How does a helical protein grip a surface where large aromatic rings lie among small polar groups and charges? Nonpolar side chains gain from being buried, while polar groups need partners to replace the water they lose. That is the problem posed by this site on a C40 family peptidase from Nesterenkonia, approached here with an 87-residue minibinder.

Target sequence, possibly one domain of the enzyme: MVPASTTSESSSGGDGSVVGAAHDGLGTPYVWGGKDASGWDCSGFASWAYAQAGKDIPSNTYAMMDSMEQVSEPSPGDLVIQNGGAHVAIYVGNGQLIGANNPGVGTTMYSLDSPYWQTDMFLTA

Starting binder: QKKFKKHERDEYEELRESLEDFIIFMAQIRAQIKYLKRKIERLEKEGDKENKETLKELKEMLEFFEEAEKEQDKKFEEMYEEYLKLQ

Folding the sequences together gives this model.
Amino acid sequence: MVPASTTSESSSGGDGSVVGAAHDGLGTPYVWGGKDASGWDCSGFASWAYAQAGKDIPSNTYAMMDSMEQVSEPSPGDLVIQNGGAHVAIYVGNGQLIGANNPGVGTTMYSLDSPYWQTDMFLTA
Amino acid sequence: QKKFKKHERDEYEELRESLEDFIIFMAQIRAQIKYLKRKIERLEKEGDKENKETLKELKEMLEFFEEAEKEQDKKFEEMYEEYLKLQ
């Protein structure tokens, strides 16, 4: 029973989108300073996901905040800056983020409403 | 006027770029530590019954980032000393 519609369930799994790349990254270990799929930190993950979609963005949160457009509401694929600029994740819709959060949990899906990750702003490419 | 072999100049530039990346990454880690310490302090001051589990998780996060900071400070010092040898 599969609808023929391209609705809310994103067509992930290598479709060339940032969201698809973010889902492909789930489970990858957190590596301090890492920037590739063997292990990455938060900004390395975000930069990697954008590169899979053919887009270049900076690989650190301060350069992202300095060069990318801030928006008041996120669309799937947008960046979410958290904890005073210290963290970044990718918005994947339905109030959910994917981010490389820390060595204990690695790259995981979590809520915009997390009590551990306070949202500062949303950035769009 | 110093004369660099081509190989030494390429190694110098790669190491310099790595040090710059480390400096920026260290700033992100230190910002995270600062944020977590402030949030823990606020929650402890507010009274703590319903915050116990959140405080426990925040303290574990802080511990991860503080240990990462120490380890990466050591790596930065080693890279910086190598960089100085190429001056």

All structures here are computer models, and every effect on binding is predicted from them rather than measured. Each round makes substitutions in the binder and compares the result with the best design so far, initially the starting binder.

## Round 1: F65L

F65, on the binder's second helix, only grazes the target's Y30 and N101. Replacing it with leucine is predicted to impair binding severely. The variant has no reliable bound arrangement. The ring's shape may matter, although such light contacts do not explain so large a loss.

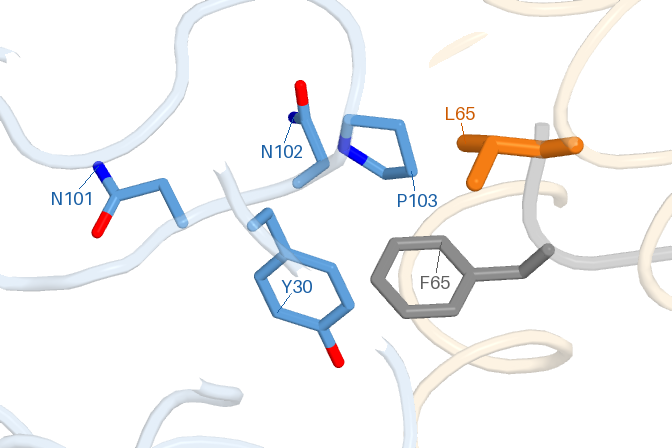
F65L near target Y30, N101 and N102, with the old side chain in gray, the new one in orange and target residues in blue. Dashes in these pictures mark polar contacts in a single prediction; a bond that most other predictions lack is treated as absent in the text.

## Round 2: F22Y+F65E

F22, on the first helix, has no lasting contact with the target, while F65 brushes target Y30 and N101. The pair is predicted to bind worse, and its placement is uncertain. A carboxylate may be a poor substitute for a nonpolar ring, but the hydroxyl added at 22 could also contribute.

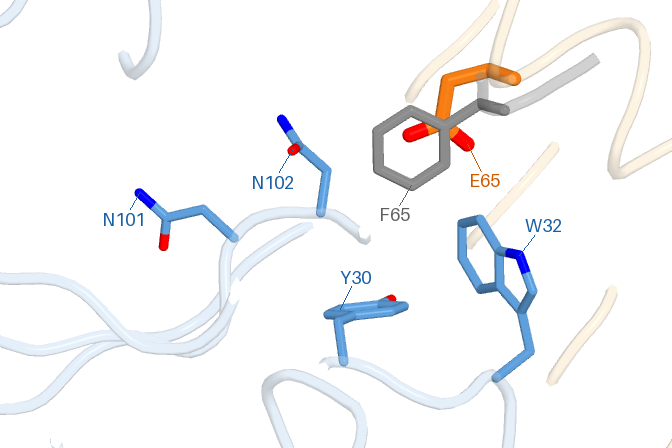
F65E with target Y30, W32, N101 and N102.

## Round 3: Q28N

Q28, on the first helix, rests against target N60, T61 and Y62 and hydrogen-bonds to both the side chain and backbone of T61. Shortening it to asparagine is predicted to be damaging. No dependable complex emerges. The amide remains, but with one less methylene it probably cannot reach the same partners.

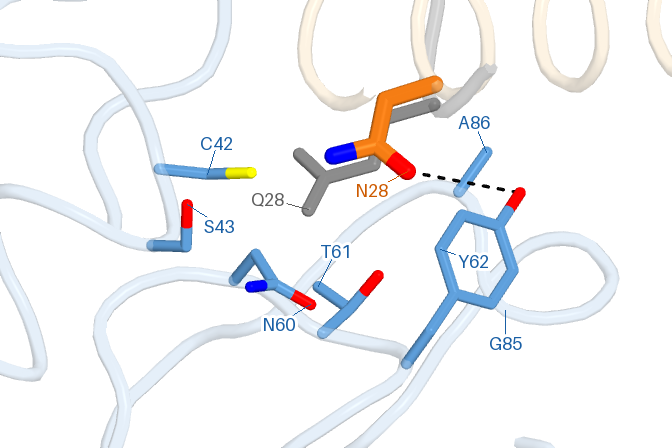
Q28N beside target N60, T61 and Y62.

## Round 4: F65R+Q72E

Both second-helix residues touch the target lightly, F65 at Y30 and N101, and Q72 at W32. The modelled interface deteriorates sharply, leaving the binder without a well-defined position. Each substitution brings a charge near an aromatic surface, which may be costly, but their effects cannot be separated.

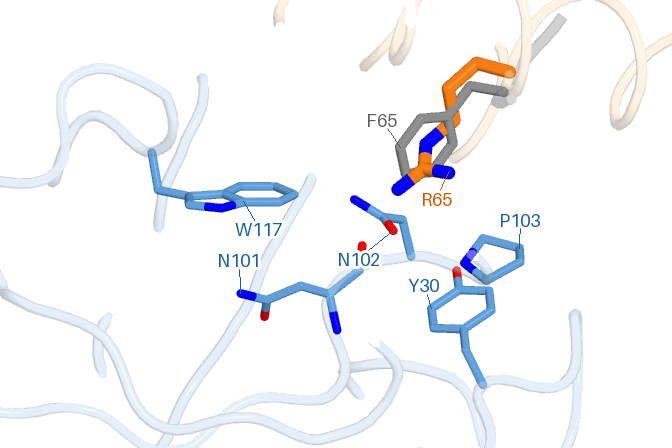
F65R, overlaid on the earlier design's pose, with target Y30, N101 and W117.

## Round 5: Q28M

Methionine offers roughly the reach of Q28, which lies along target N60, T61 and Y62, without the amide that bonds to T61. The substitution is predicted to impair binding, and the model finds no convincing fit. Together with Q28N, this suggests that the position needs both length and hydrogen bonding.

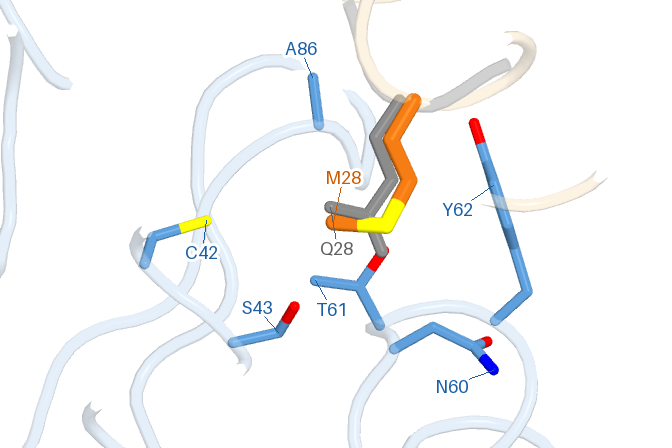
Q28M among target S43, N60, T61 and Y62.

## Round 6: Q28L+Q72I

Two glutamines become branched hydrocarbons: Q28, which hydrogen-bonds to target T61, and Q72, which skims target W32. This design is predicted to bind much worse and cannot be placed with confidence. Leucine's inability to bond to T61 is a plausible cause, though the part played by Q72I is unknown.

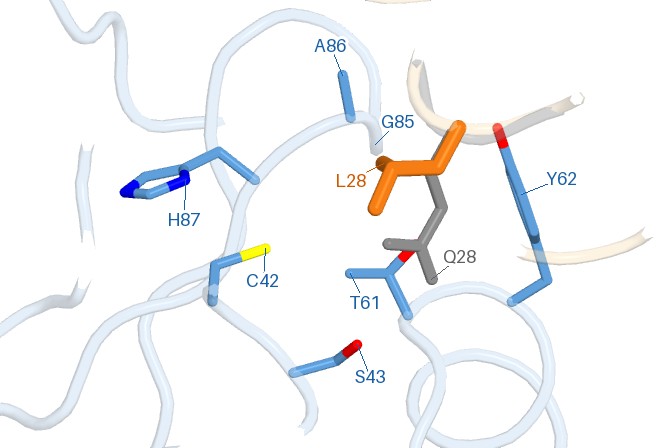
Q28L, overlaid on the earlier design's pose, with target T61, Y62 and A86.

## Round 7: I24L+K39E

On the first helix, I24 leans on target N60, and K39 hydrogen-bonds to the backbone of target P115. The combination is predicted to be highly damaging, with no trustworthy binding geometry. Glutamate cannot donate a hydrogen bond to a backbone carbonyl as lysine can, and leucine branches differently from isoleucine. Either change could be responsible.

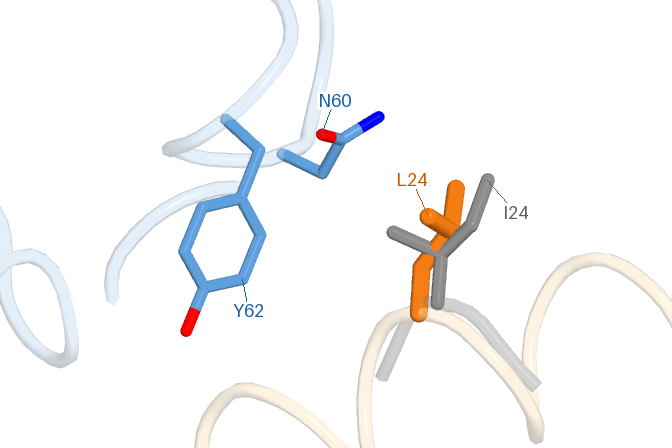
I24L next to target N60 and Y62.

## Round 8: A27L+Y35S

A27 makes a hydrogen bond to target Y62 through its backbone, and Y35, farther along the first helix, lies against target N83 and Q118. The modelled interface deteriorates, and the binder's orientation becomes unclear. Leucine may crowd a close approach, or serine may leave too little surface where the ring was.

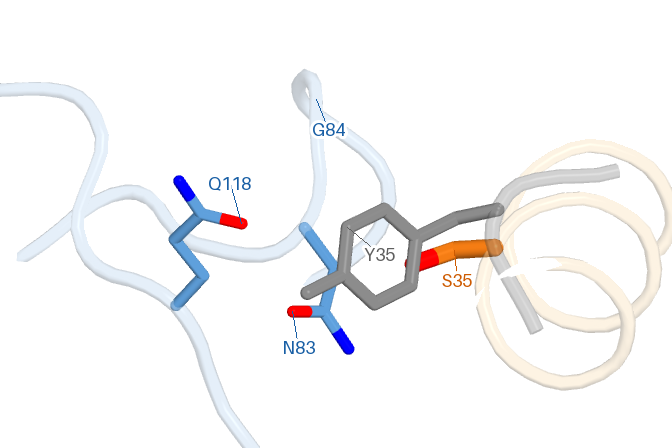
Y35S facing target N83, G84 and Q118.

## Round 9: F22A+Y35E

This pair removes two rings, that of F22, which has no persistent target contact, and that of Y35, which meets target N83 and Q118. It is predicted to impair binding greatly, and no credible complex forms. Lost packing at 35 would fit this round and the previous one, but neither isolates it.

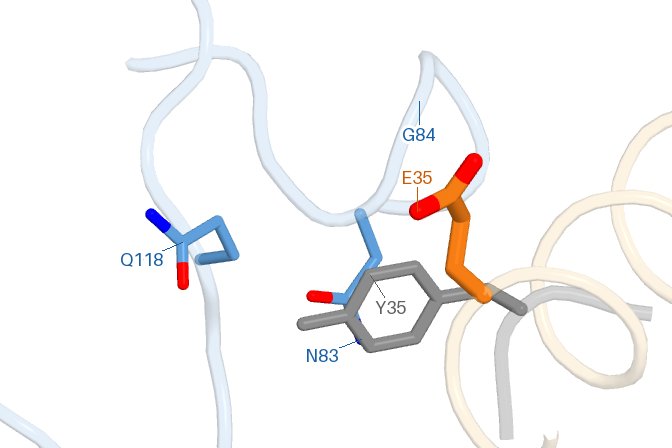
Y35E with target N83, G84 and Q118.

## Round 10: F25K+I29L

F25 and I29 sit a turn apart on the first helix. Both press against target W32, and F25 also touches G33. The pair is predicted to improve binding greatly, and this becomes the best design so far, carrying both substitutions forward.

K25 still lies against W32, but adds a salt bridge to target D41 and hydrogen bonds to S43 and the backbone of S59. L29 keeps the contact with W32. Binder Q28 gains a hydrogen bond to target S43 and contact with A86, while moving off Y62. Binder Y35 loses target Q118, and binder A68 loses W32. Lysine plausibly suits this spot because its hydrocarbon stem covers the tryptophan while its charged tip reaches polar partners, although this round alone cannot divide the credit.

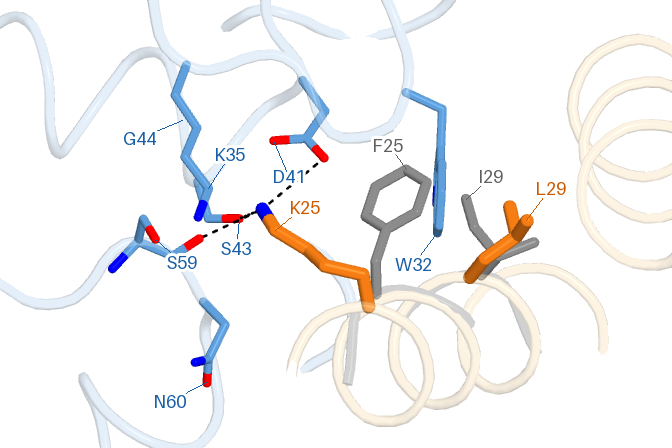
F25K+I29L with target W32, D41, S43 and S59.

## Round 11: K25Y

K25 now runs past target W32 to bond with D41, S43 and the S59 backbone. With tyrosine there, the design is predicted to bind far worse. Its docking is unresolved. Even with a hydroxyl, a rigid neutral ring probably cannot replace the flexible, charged lysine, and L29 does not compensate.

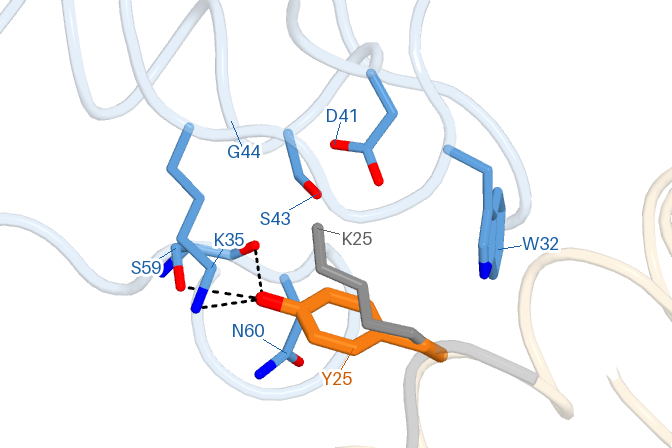
K25Y near target W32, D41, S43 and S59.

## Round 12: M61R

M61, on the second helix, nestles against target Y116 and W117. Arginine is predicted to be very damaging. R61 touches the same rings, and binder Y35 regains target Q118, so the contacts alone do not account for the loss. A likely cost is partly burying a charge with no acidic partner.

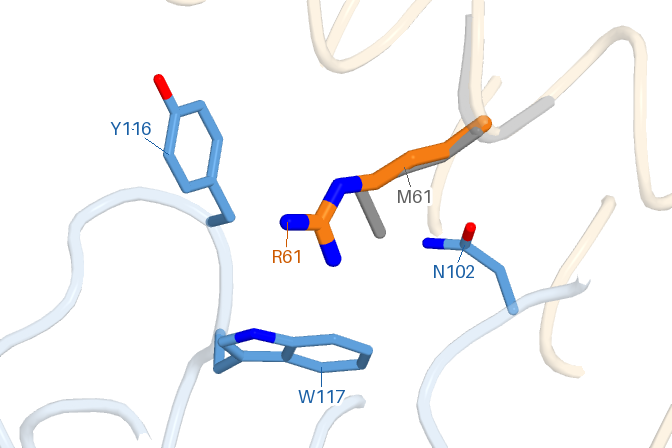
M61R against target N102, Y116 and W117.

## Round 13: L29A+F65Y

L29 contacts target W32, and F65 now sits against target Y30 and N102. The modelled interface deteriorates greatly. A29 still touches W32, while Y65 trades its packing for a hydrogen bond to the backbone of target N101. Binder K25 and Q28 also shift, with Q28 leaving target A86 for N60 and Y62. The new bond may not repay the lost packing, or alanine may cover W32 too thinly.

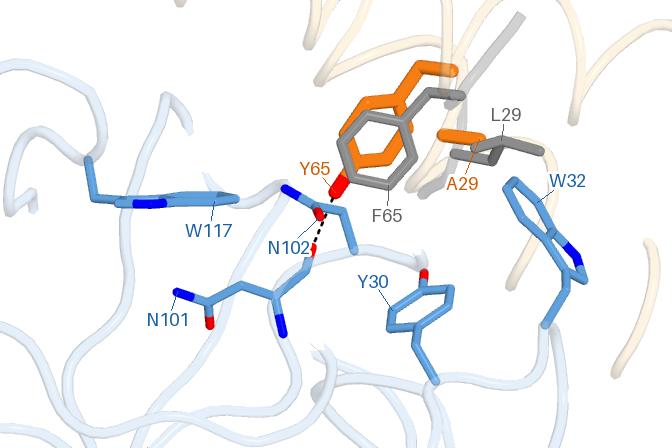
L29A+F65Y with target Y30, W32, N101 and N102.

## Round 14: K25H+Q28W

K25 bonds to target D41, S43 and S59, while Q28 bonds to S43 and the T61 backbone and touches A86. Changing both is predicted to impair binding severely, and the model settles on no clear arrangement. Histidine is shorter than lysine and mostly neutral, and tryptophan is much bulkier than glutamine, so either could disrupt this polar network.

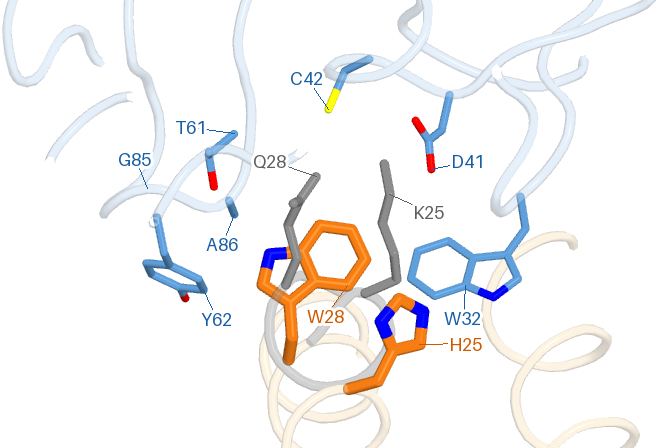
K25H+Q28W among target W32, D41, T61 and Y62.

## Round 15: K25M

Methionine resembles the stem of K25, which covers target W32, but lacks the tip that engages D41, S43 and S59. This variant is predicted to bind worse. M25 touches target W32 and N60, and binder F65 picks up W117, but the polar bonds from position 25 are gone. The comparison suggests that the charged tip adds something packing cannot supply.

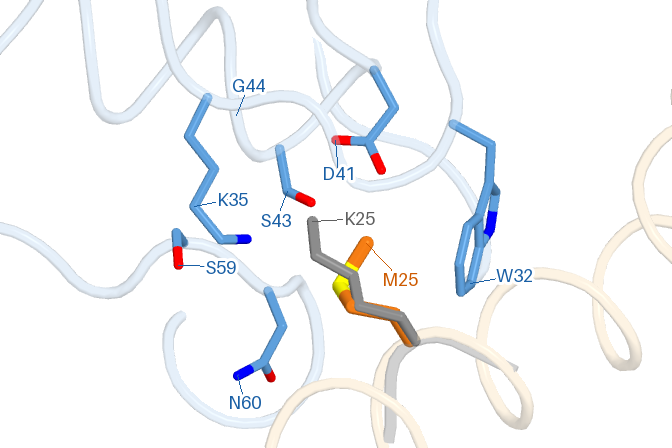
K25M with target W32, D41, S43 and N60.

## Round 16: Q28I+Q32I

Q28 hydrogen-bonds to target S43 and T61, and Q32, a turn along, to target N83. Both touch target A86. The double substitution is predicted to be strongly damaging.

I28 rests on target N60 and Y62, and I32 on W32 and A86, with neither able to make the amide's bonds. Binder K25 loses its bond to S59, and binder F22 and M26 leave W32. Binder Y35 gains a bond to the target's Y116 backbone, and F64 a contact with Y30. These gains apparently fail to offset leaving polar target groups without partners.

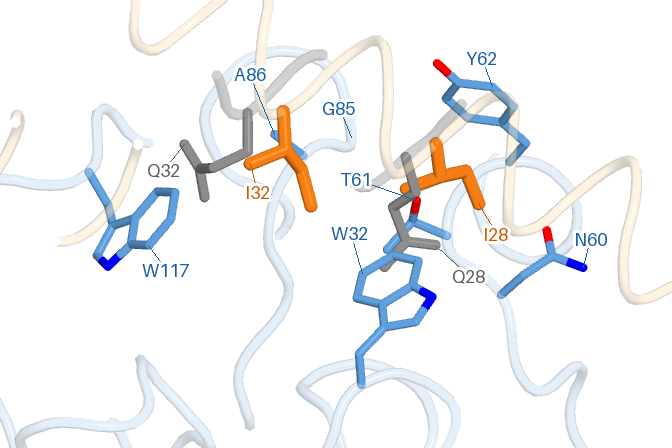
Q28I+Q32I beside target W32, N60, Y62 and A86.

## Round 17: F65Q

F65 lies against target Y30 and N102. With glutamine in its place, the modelled interface deteriorates markedly. Q65 only brushes Y30. On the other helix, Q32 switches its hydrogen bond from target N83 to the A86 backbone, Y35 bonds to N83 instead, and Q28 leaves A86. Every replacement tried at 65, alone or paired, is predicted to lose ground, suggesting a need for a flat, wholly nonpolar ring.

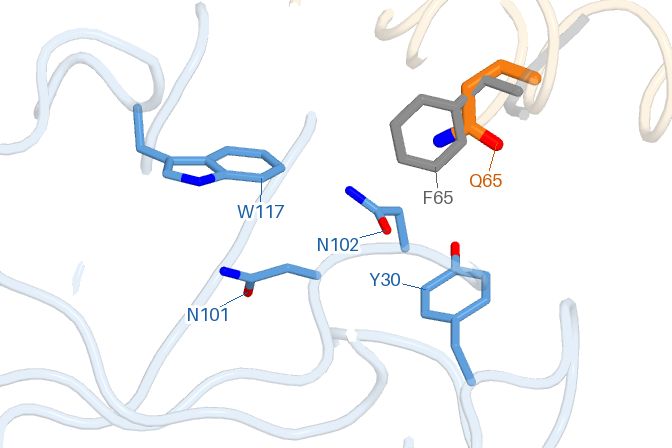
F65Q near target Y30, N101, N102 and W117.

## Round 18: R9L+Y35F

R9, early in the first helix, makes no sustained target contact, and Y35 leans on target N83. The pair is predicted to be tolerated, with essentially no change, and is not carried forward. L9 stays clear of the target, F35 touches target N83 and Q118, and binder F65 adds W117. The hydroxyl at 35 therefore seems dispensable when the ring remains.

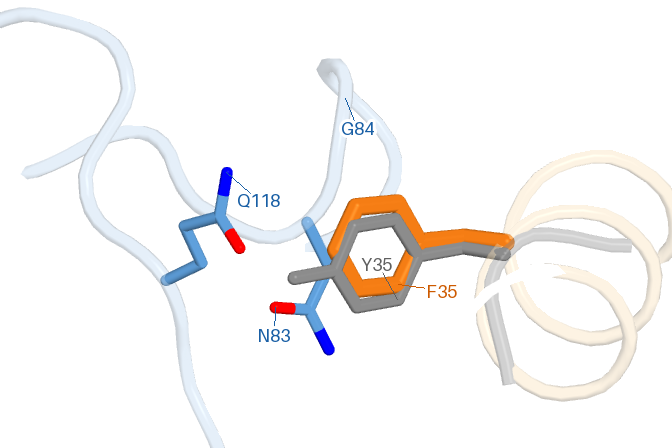
Y35F facing target N83, G84 and Q118.

## Round 19: A68V

A68, on the second helix, has no regular contact with the target in the best design so far. Valine is predicted to improve binding, and it is kept. V68 reaches target W32, and binder F65 gains contact with W117. The added methyl groups probably fill space beside the tryptophan without introducing a polar group that needs a partner.

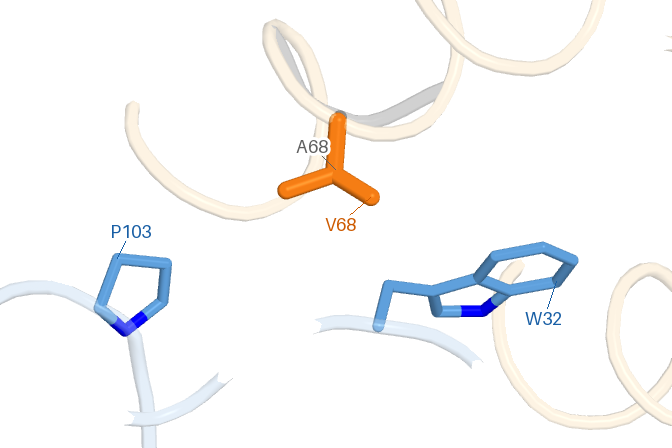
A68V next to target W32 and P103.

## What the predictions favor

The best design overall carries F25K+I29L+A68V. It is predicted to bind far better than the starting binder, with a confidently modelled interface.

Final binder: QKKFKKHERDEYEELRESLEDFIIKMAQLRAQIKYLKRKIERLEKEGDKENKETLKELKEMLEFFEEVEKEQDKKFEEMYEEYLKLQ

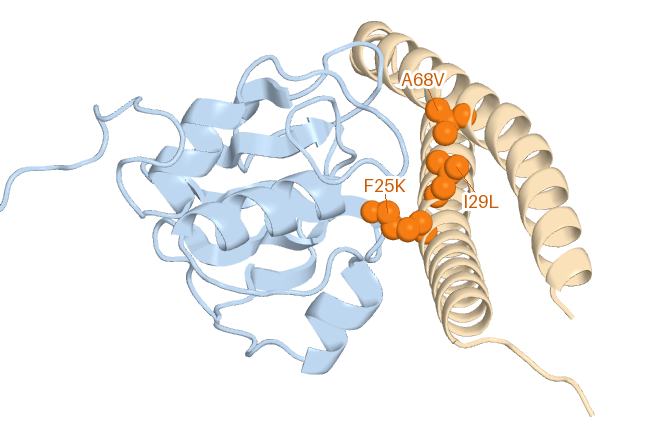
The whole final complex, with the target in pale blue, the binder in pale orange and side chains that differ from the start as orange spheres.

At the polar center, the predictions favor lysine at binder position 25, long enough to cross target W32 and reach D41, S43 and S59. They favor glutamine at 28 for target S43 and T61. Further polar links run from binder Q32 to target N83, K39 to the P115 backbone and D21 to K35, though none is tested alone.

Around that center, they favor nonpolar cover. Binder F22, M26, L29 and V68 surround target W32, with a gain from valine over alanine at 68. Methionine at 61 suits target Y116 and W117, and phenylalanine at 65 suits N102 and W117. Position 35 appears to accept either tyrosine or phenylalanine against target N83.

The predictions argue against rings or an uncharged chain at 25, shorter or nonpolar side chains at 28, arginine at 61 and replacing the phenylalanine at 65. In these models, the target favors charges and amides that can reach specific partners, with well-fitted nonpolar side chains over its aromatic rings.